Reshaping a nanobody against an ABM domain-containing protein

The surface that the nanobody covered was largely helical, with aromatic and aliphatic side chains set among lysines and acidic residues. It belonged to an ABM domain-containing protein from Mycoplasmatota. All structures here were computed, and every change in binding was predicted rather than measured.

Target sequence: MIFVKATTYVINPEKMKPFLDYLYVLTKKTRMLEMNLSFEYGIQEDDKVVLVERWSTEKDCQDYLRNPEFKEEIETLEKMSKKVINLYQFTTIK

Starting nanobody: EVQLVESGGGLVQPGGSLRLSCTTSTSLDNVSYMGWYRQAPGKQRELVASIINSYYKSYADSMKGRFTISRDNARNTVFLEMNNLTTEDTAVYYCNALVRLSPNESRFYWGQGTQVTVSS

Predicted complex (target, then binder):
Amino acid sequence: MIFVKATTYVINPEKMKPFLDYLYVLTKKTRMLEMNLSFEYGIQEDDKVVLVERWSTEKDCQDYLRNPEFKEEIETLEKMSKKVINLYQFTTIK
Amino acid sequence: EVQLVESGGGLVQPGGSLRLSCTTSTSLDNVSYMGWYRQAPGKQRELVASIINSYYKSYADSMKGRFTISRDNARNTVFLEMNNLTTEDTAVYYCNALVRLSPNESRFYWGQGTQVTVSS
């Protein structure tokens, strides 16, 4: 069983480049964590970035969000956004 | 192999200042991220300051207003200027960089660390 989380970031056009530069670094750092199974994003509808994450457990994702280093970086991404939407999250069966 | 070399550590009195340097063996054009971390005895390594490319700077809350990160691309060097130091700033300071090795490959590298000791 693994934890899956998907987030949409709605971005002003002038913030897209800095947002993607920041998210690239966050992606590389996050993928170094053993409990992170995947961390992938793409552009949707020219003004949205969808991030899909897979974690060994929901607790591992929560611990990541409480880590001071990653917490600040995620907050910075959210501040670059007009809106942050939790698309879905769930723990897989089997 | 890419190498990072920290320098500028040493002994300083409370209220003093130090400037740490992290020199890379590759052009900073290939470095998308540089972070300064520190580890005090018996504590976990913590992020102090970071710079993404040449302009997205971030600082840990306790360092804001006292520490400044900057890049000198001509010298392949990233600096950490530390002011108003206290004994709580005593630690080994490490630099960490995300280096582009090819269009599709980047890796993290760590320096060996430089000791900063703040005592009267």

Residues are numbered sequentially along each chain, not by an antibody scheme. The starting design served as the first lead, and each step was made on the current lead and compared with it.

The first step changed S to V at position 58 in CDR2, where the serine only grazed the target's E72. The variant was predicted to bind far better and became the current lead. Valine packed against the target's Y22, E72 and T76, suggesting that its branched, nonpolar side chain filled space that serine had left open. Nearby contacts also rearranged, with the binder's Y33 leaving the target's K29 for E73.

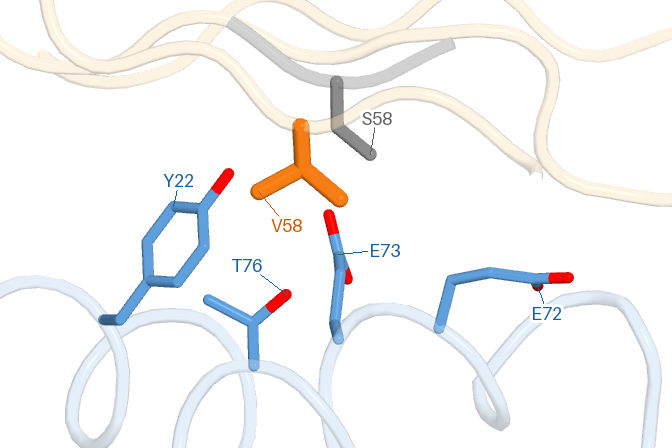
S to V at position 58 beside the target's Y22, E72, E73 and T76, with the old side chain gray, the new one orange and target residues blue. The close-ups each come from a single predicted structure, whose polar contacts are dashed; the text follows the consensus of the predictions, so the two can differ.

Next came S to F at position 50, a CDR2 serine that hydrogen-bonded to the target's Y22 and E73. The predicted outcome was a steep decline in binding. Phenylalanine packed on the same two residues but could make neither side-chain bond, and the binder's Y56 lost its packing on Y22. The site probably suited a small hydroxyl better than a bulky ring.

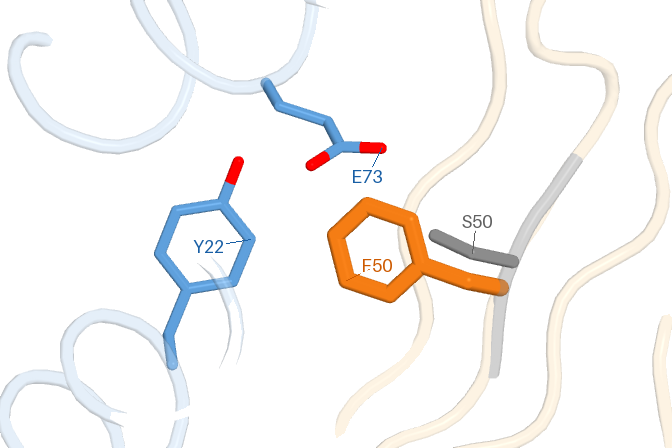
S to F at position 50, with the target's Y22 and E73.

In CDR2, N to K at position 53 replaced an asparagine that hydrogen-bonded to the target's D21. The computed verdict was essentially unchanged binding, and the lead was kept. Lysine formed a salt bridge with D21 but also came close to the target's K17, so attraction and repulsion may have cancelled.

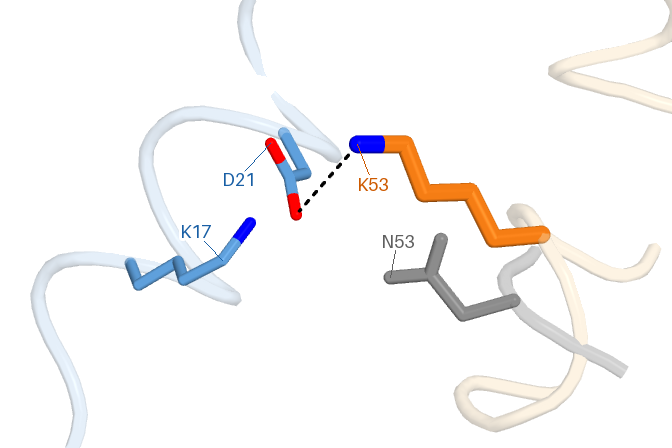
N to K at position 53, with the target's K17 and D21.

L to A at position 98 altered a CDR3 leucine that rested on the target's Y24 and V25. Given this change, the model expected greatly diminished binding. Alanine made no lasting contact with the target, presumably because a single methyl group could not reach that nonpolar patch.

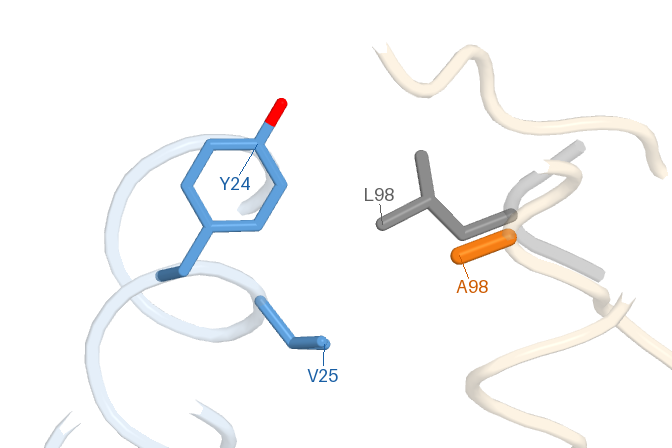
L to A at position 98, with the target's Y24 and V25.

In CDR1, the change was Y to M at position 33. The tyrosine had packed on the target's V25 and E73 and hydrogen-bonded to E73. The methionine variant was predicted to bind far worse. It kept only the V25 contact, and the binder's S50 also lost its bond to E73. Tyrosine seemed to serve two purposes, its ring covering nonpolar surface while its hydroxyl paired with the acid.

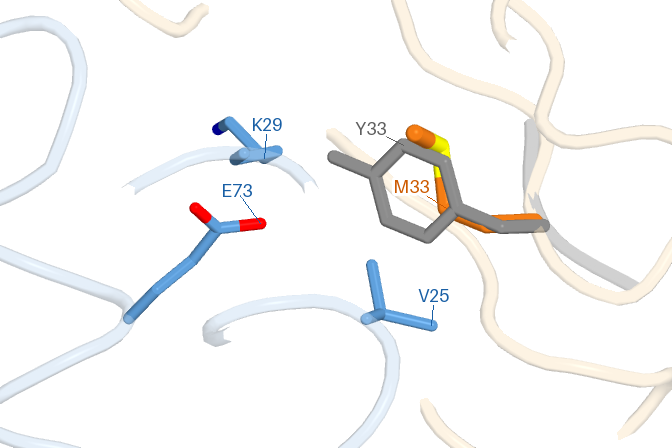
Y to M at position 33, with the target's V25, K29 and E73.

Another step changed F to R at position 108, where the CDR3 phenylalanine lay against the target's V25, K28 and K29. The result was a sharp drop in predicted binding. The model could not place this variant with confidence, so its contacts were unknown. A positive charge beside two lysines, in place of a ring lying on their hydrocarbon stems, was a plausible cause.

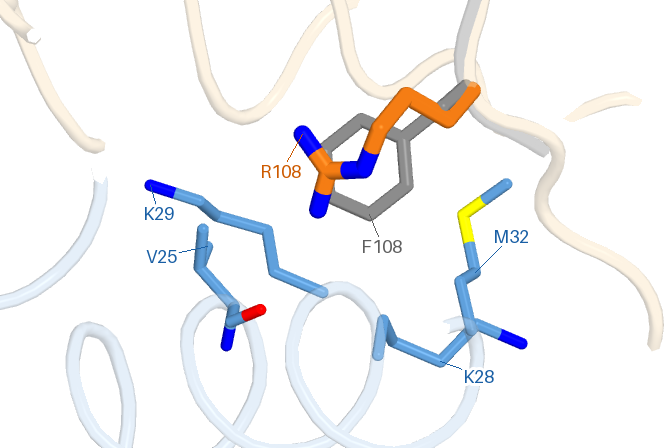
F to R at position 108, laid onto the earlier design's pose, with the target's V25, K28, K29 and M32.

Y to R at position 33 again replaced the tyrosine that bridged the target's V25 and E73. The computed verdict was much reduced binding, and no reliable pose emerged. Arginine could in principle have paired with E73, but like methionine it lacked the aromatic ring and hydroxyl that this position appeared to need.

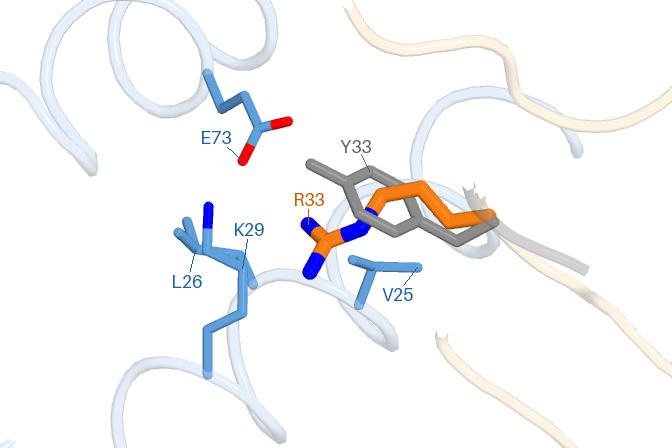
Y to R at position 33, laid onto the earlier design's pose, with the target's V25, L26, K29 and E73.

Y to F at position 56 removed the hydroxyl from a CDR2 tyrosine that packed on the target's Y22, T76 and M80. With this change, the model expected weaker binding. Phenylalanine still touched Y22 and M80 but no longer T76, so the hydroxyl may have extended the ring's reach toward that polar residue.

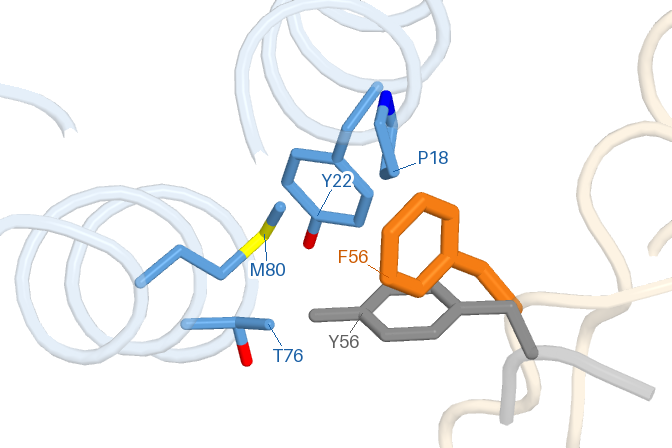
Y to F at position 56, with the target's P18, Y22, T76 and M80.

The next change was L to R at position 98, the leucine on the target's Y24 and V25. This variant was predicted to bind far worse, and its placement on the target was uncertain. Arginine offered length, but it probably brought an unwelcome charge onto a nonpolar patch near the target's K28.

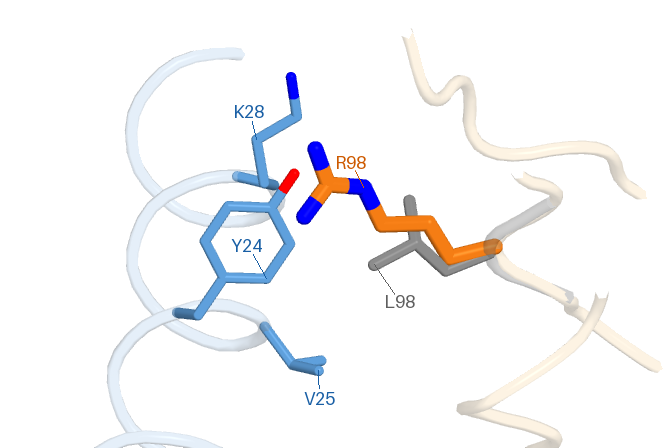
L to R at position 98, laid onto the earlier design's pose, with the target's Y24, V25 and K28.

In CDR3, S to G at position 106 changed a residue whose contact with the target's K28 was a backbone hydrogen bond. The predicted outcome was a decline. Glycine kept that bond, while the binder's Y33 swung from the target's E73 back to K29. The local contacts did not explain the loss, although glycine may have loosened the loop.

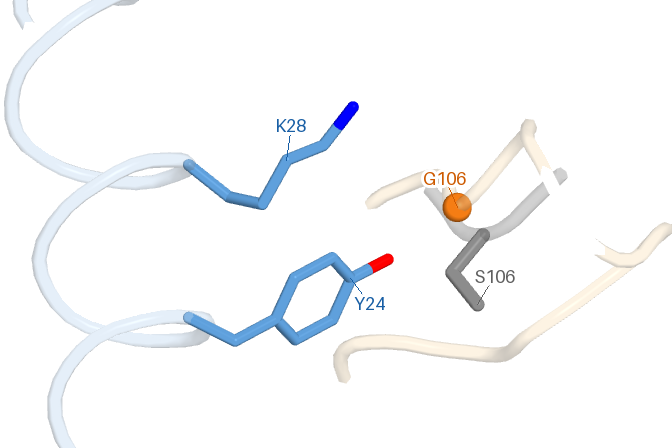
S to G at position 106, with the target's Y24 and K28.

The same serine, with its backbone bond to the target's K28, was then changed from S to H at position 106. The computed verdict was about equal binding, so the lead stayed. Histidine gave up the bond and packed on the target's Y24, apparently an even trade.

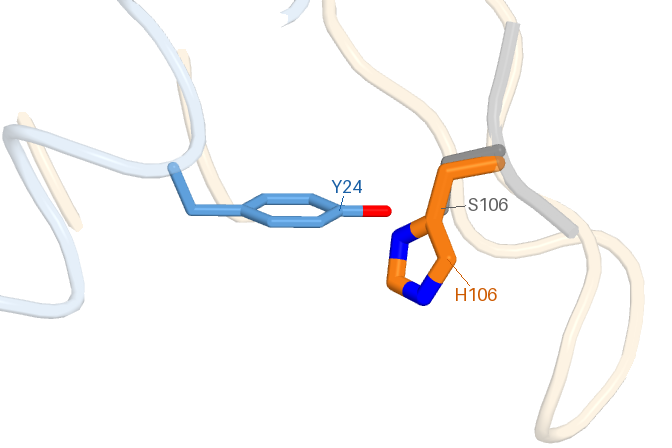
S to H at position 106, with the target's Y24.

Y to G at position 55 removed a CDR2 ring that had no persistent contact with the target. Given this change, the model expected improved binding, and the variant became the current lead. Glycine made no contact either, but the binder's I52 now packed on the target's P18, V58 reached E73, and S50 gained a backbone hydrogen bond to Y22. The binder's N53 lost its bond to D21. Glycine allows backbone angles that other residues resist, and it may have let this loop settle more closely.

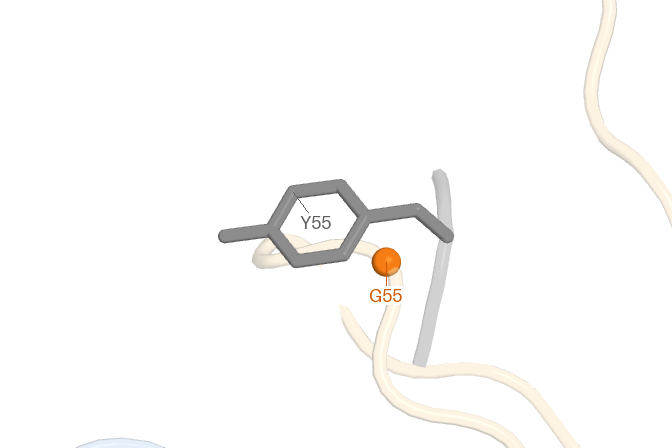
Y to G at position 55, with no target residue close enough to be drawn.

One step combined I to N at position 52 with V to L at position 58, both in CDR2. The isoleucine had packed on the target's P18, D21 and Y22, and the valine on Y22, E72, E73 and T76. The double variant was predicted to bind far worse. Asparagine only brushed D21 and Y22, leucine kept all of valine's partners, and the binder's Y33 lost packing on Y22 and E73. Poorer packing at 52 or crowding at 58 could have been responsible, but the two could not be separated.

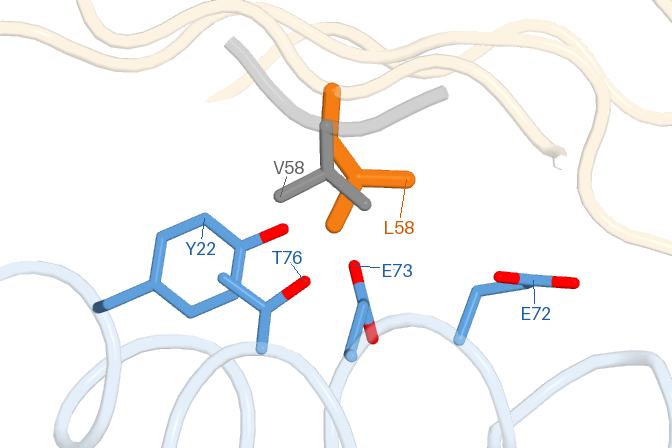
V to L at position 58, with the target's Y22, E72, E73 and T76.

V to S at position 58 put the original serine back in place of the valine nestled among the target's Y22, E72, E73 and T76. The outcome for predicted binding was a decline. Serine hydrogen-bonded to T76 and, through backbone, to Y22, but no longer packed on the two glutamates. As in the first step, filling this space seemed to matter more than offering a hydroxyl.

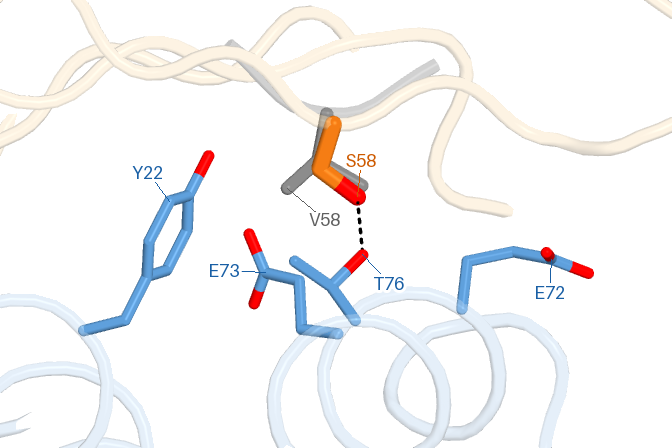
V to S at position 58, with the target's Y22, E72, E73 and T76.

L to P at position 98 replaced a leucine that, in the current lead, touched the target's Y24, V25 and K28. The computed verdict was reduced binding. Proline made only glancing contact with V25. Together with alanine and arginine, this suggested that the position needed both reach and nonpolar character.

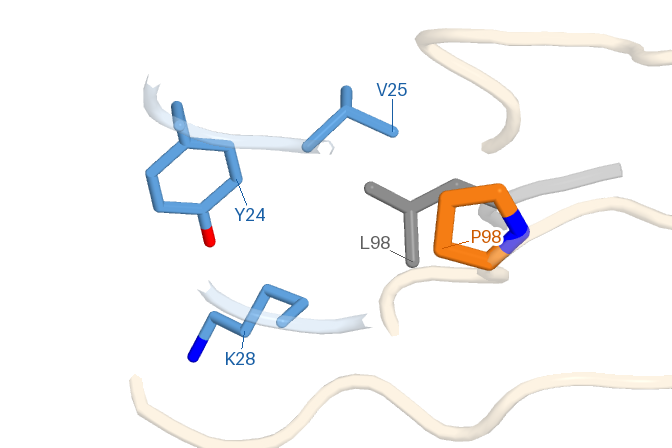
L to P at position 98, with the target's Y24, V25 and K28.

I to Y at position 52 was then paired with K to V at position 57, also in CDR2. The isoleucine lay on the target's P18, D21 and Y22, while the lysine scarcely met Y22. For this pair, the model expected greatly diminished binding. Tyrosine packed on D21, Y22 and V25, and valine had no stable contact. The binder shifted, and its Y33 lost hold of the target's Y22 and E73. The larger ring may have forced that move, though neither change was tested alone.

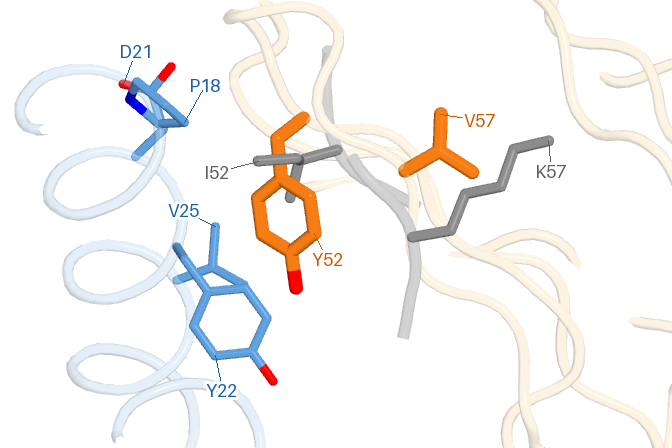
I to Y at position 52 and K to V at position 57, with the target's P18, D21, Y22 and V25.

S to H at position 50 came together with F to M at position 108. The serine had hydrogen-bonded to the target's Y22 and E73, and the phenylalanine had covered V25, K28, K29 and M32. The variant was predicted to bind far worse. Histidine kept side-chain bonds to both partners, but methionine reached only K29 and M32, and the binder's Y33 and I52 lost packing. Extra bulk at 50, reduced coverage at 108, or both may have been the cause.

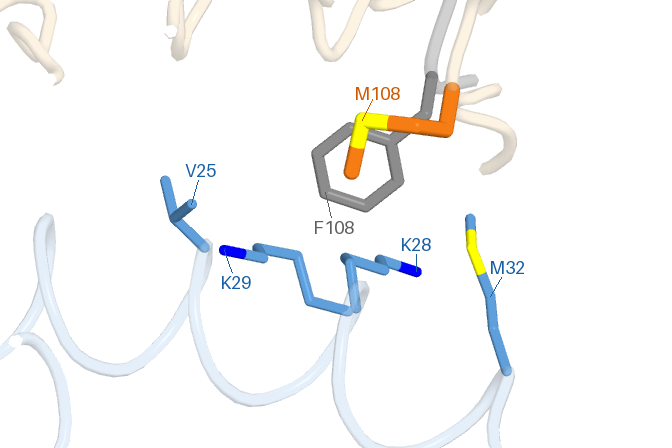
F to M at position 108, with the target's V25, K28, K29 and M32.

I to T at position 52 was combined with K to P at position 57, again replacing the isoleucine on the target's P18, D21 and Y22 and the lysine that skimmed Y22. The predicted outcome was an improvement, and this design became the current lead. Threonine packed on D21 and Y22, and proline stayed at the fringe of Y22. The binder's S54 gained a hydrogen bond to D21, its Y56 a backbone bond to Y22, and its L47 packing on E69. A smaller branched residue and a stiffer backbone may have seated CDR2 better, but the gain could be credited only to the pair.

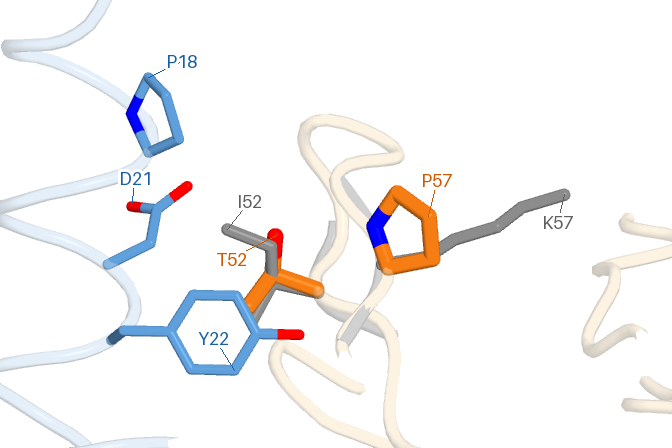
I to T at position 52 and K to P at position 57, with the target's P18, D21 and Y22.

That design was the best overall. It carried I to T at position 52, Y to G at position 55, K to P at position 57 and S to V at position 58, all in CDR2. It had a confidently modelled interface and was predicted to bind far better than the start.

Final nanobody: EVQLVESGGGLVQPGGSLRLSCTTSTSLDNVSYMGWYRQAPGKQRELVASITNSGYPVYADSMKGRFTISRDNARNTVFLEMNNLTTEDTAVYYCNALVRLSPNESRFYWGQGTQVTVSS

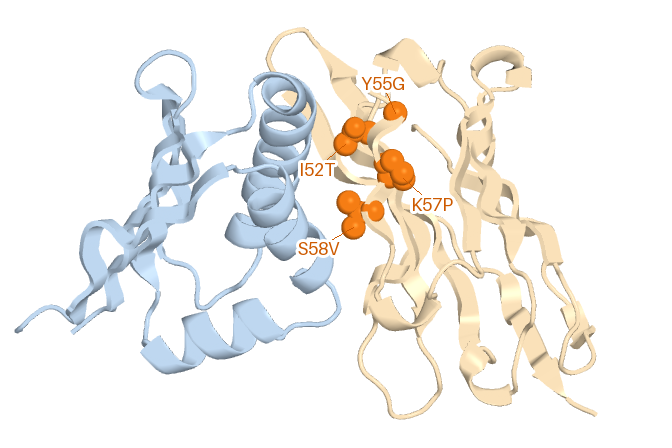
The whole final complex, with the target pale blue, the binder pale orange and the side chains that differ from the start as orange spheres.

The predictions favored a binder that gathered closely around the target's Y22 and E73. That meant tyrosine at binder position 33, a small hydroxyl at 50, tyrosine at 56 and a compact, branched nonpolar residue at 58. Glycine at 55, and threonine at 52 together with proline at 57, appeared to help the loop fit. On the neighboring patch formed by the target's Y24, V25, K28, K29 and M32, the model preferred leucine at 98 and phenylalanine at 108. Framework residues 37 and 44 to 47 met the target's P68 and E69, but were not varied.

The predictions argued against arginine at 33, 98 or 108, added bulk at 50, shorter side chains at 98 and glycine at 106. A new salt bridge beside a like charge brought no computed gain, and new hydrogen bonds at 58 did not make up for lost packing.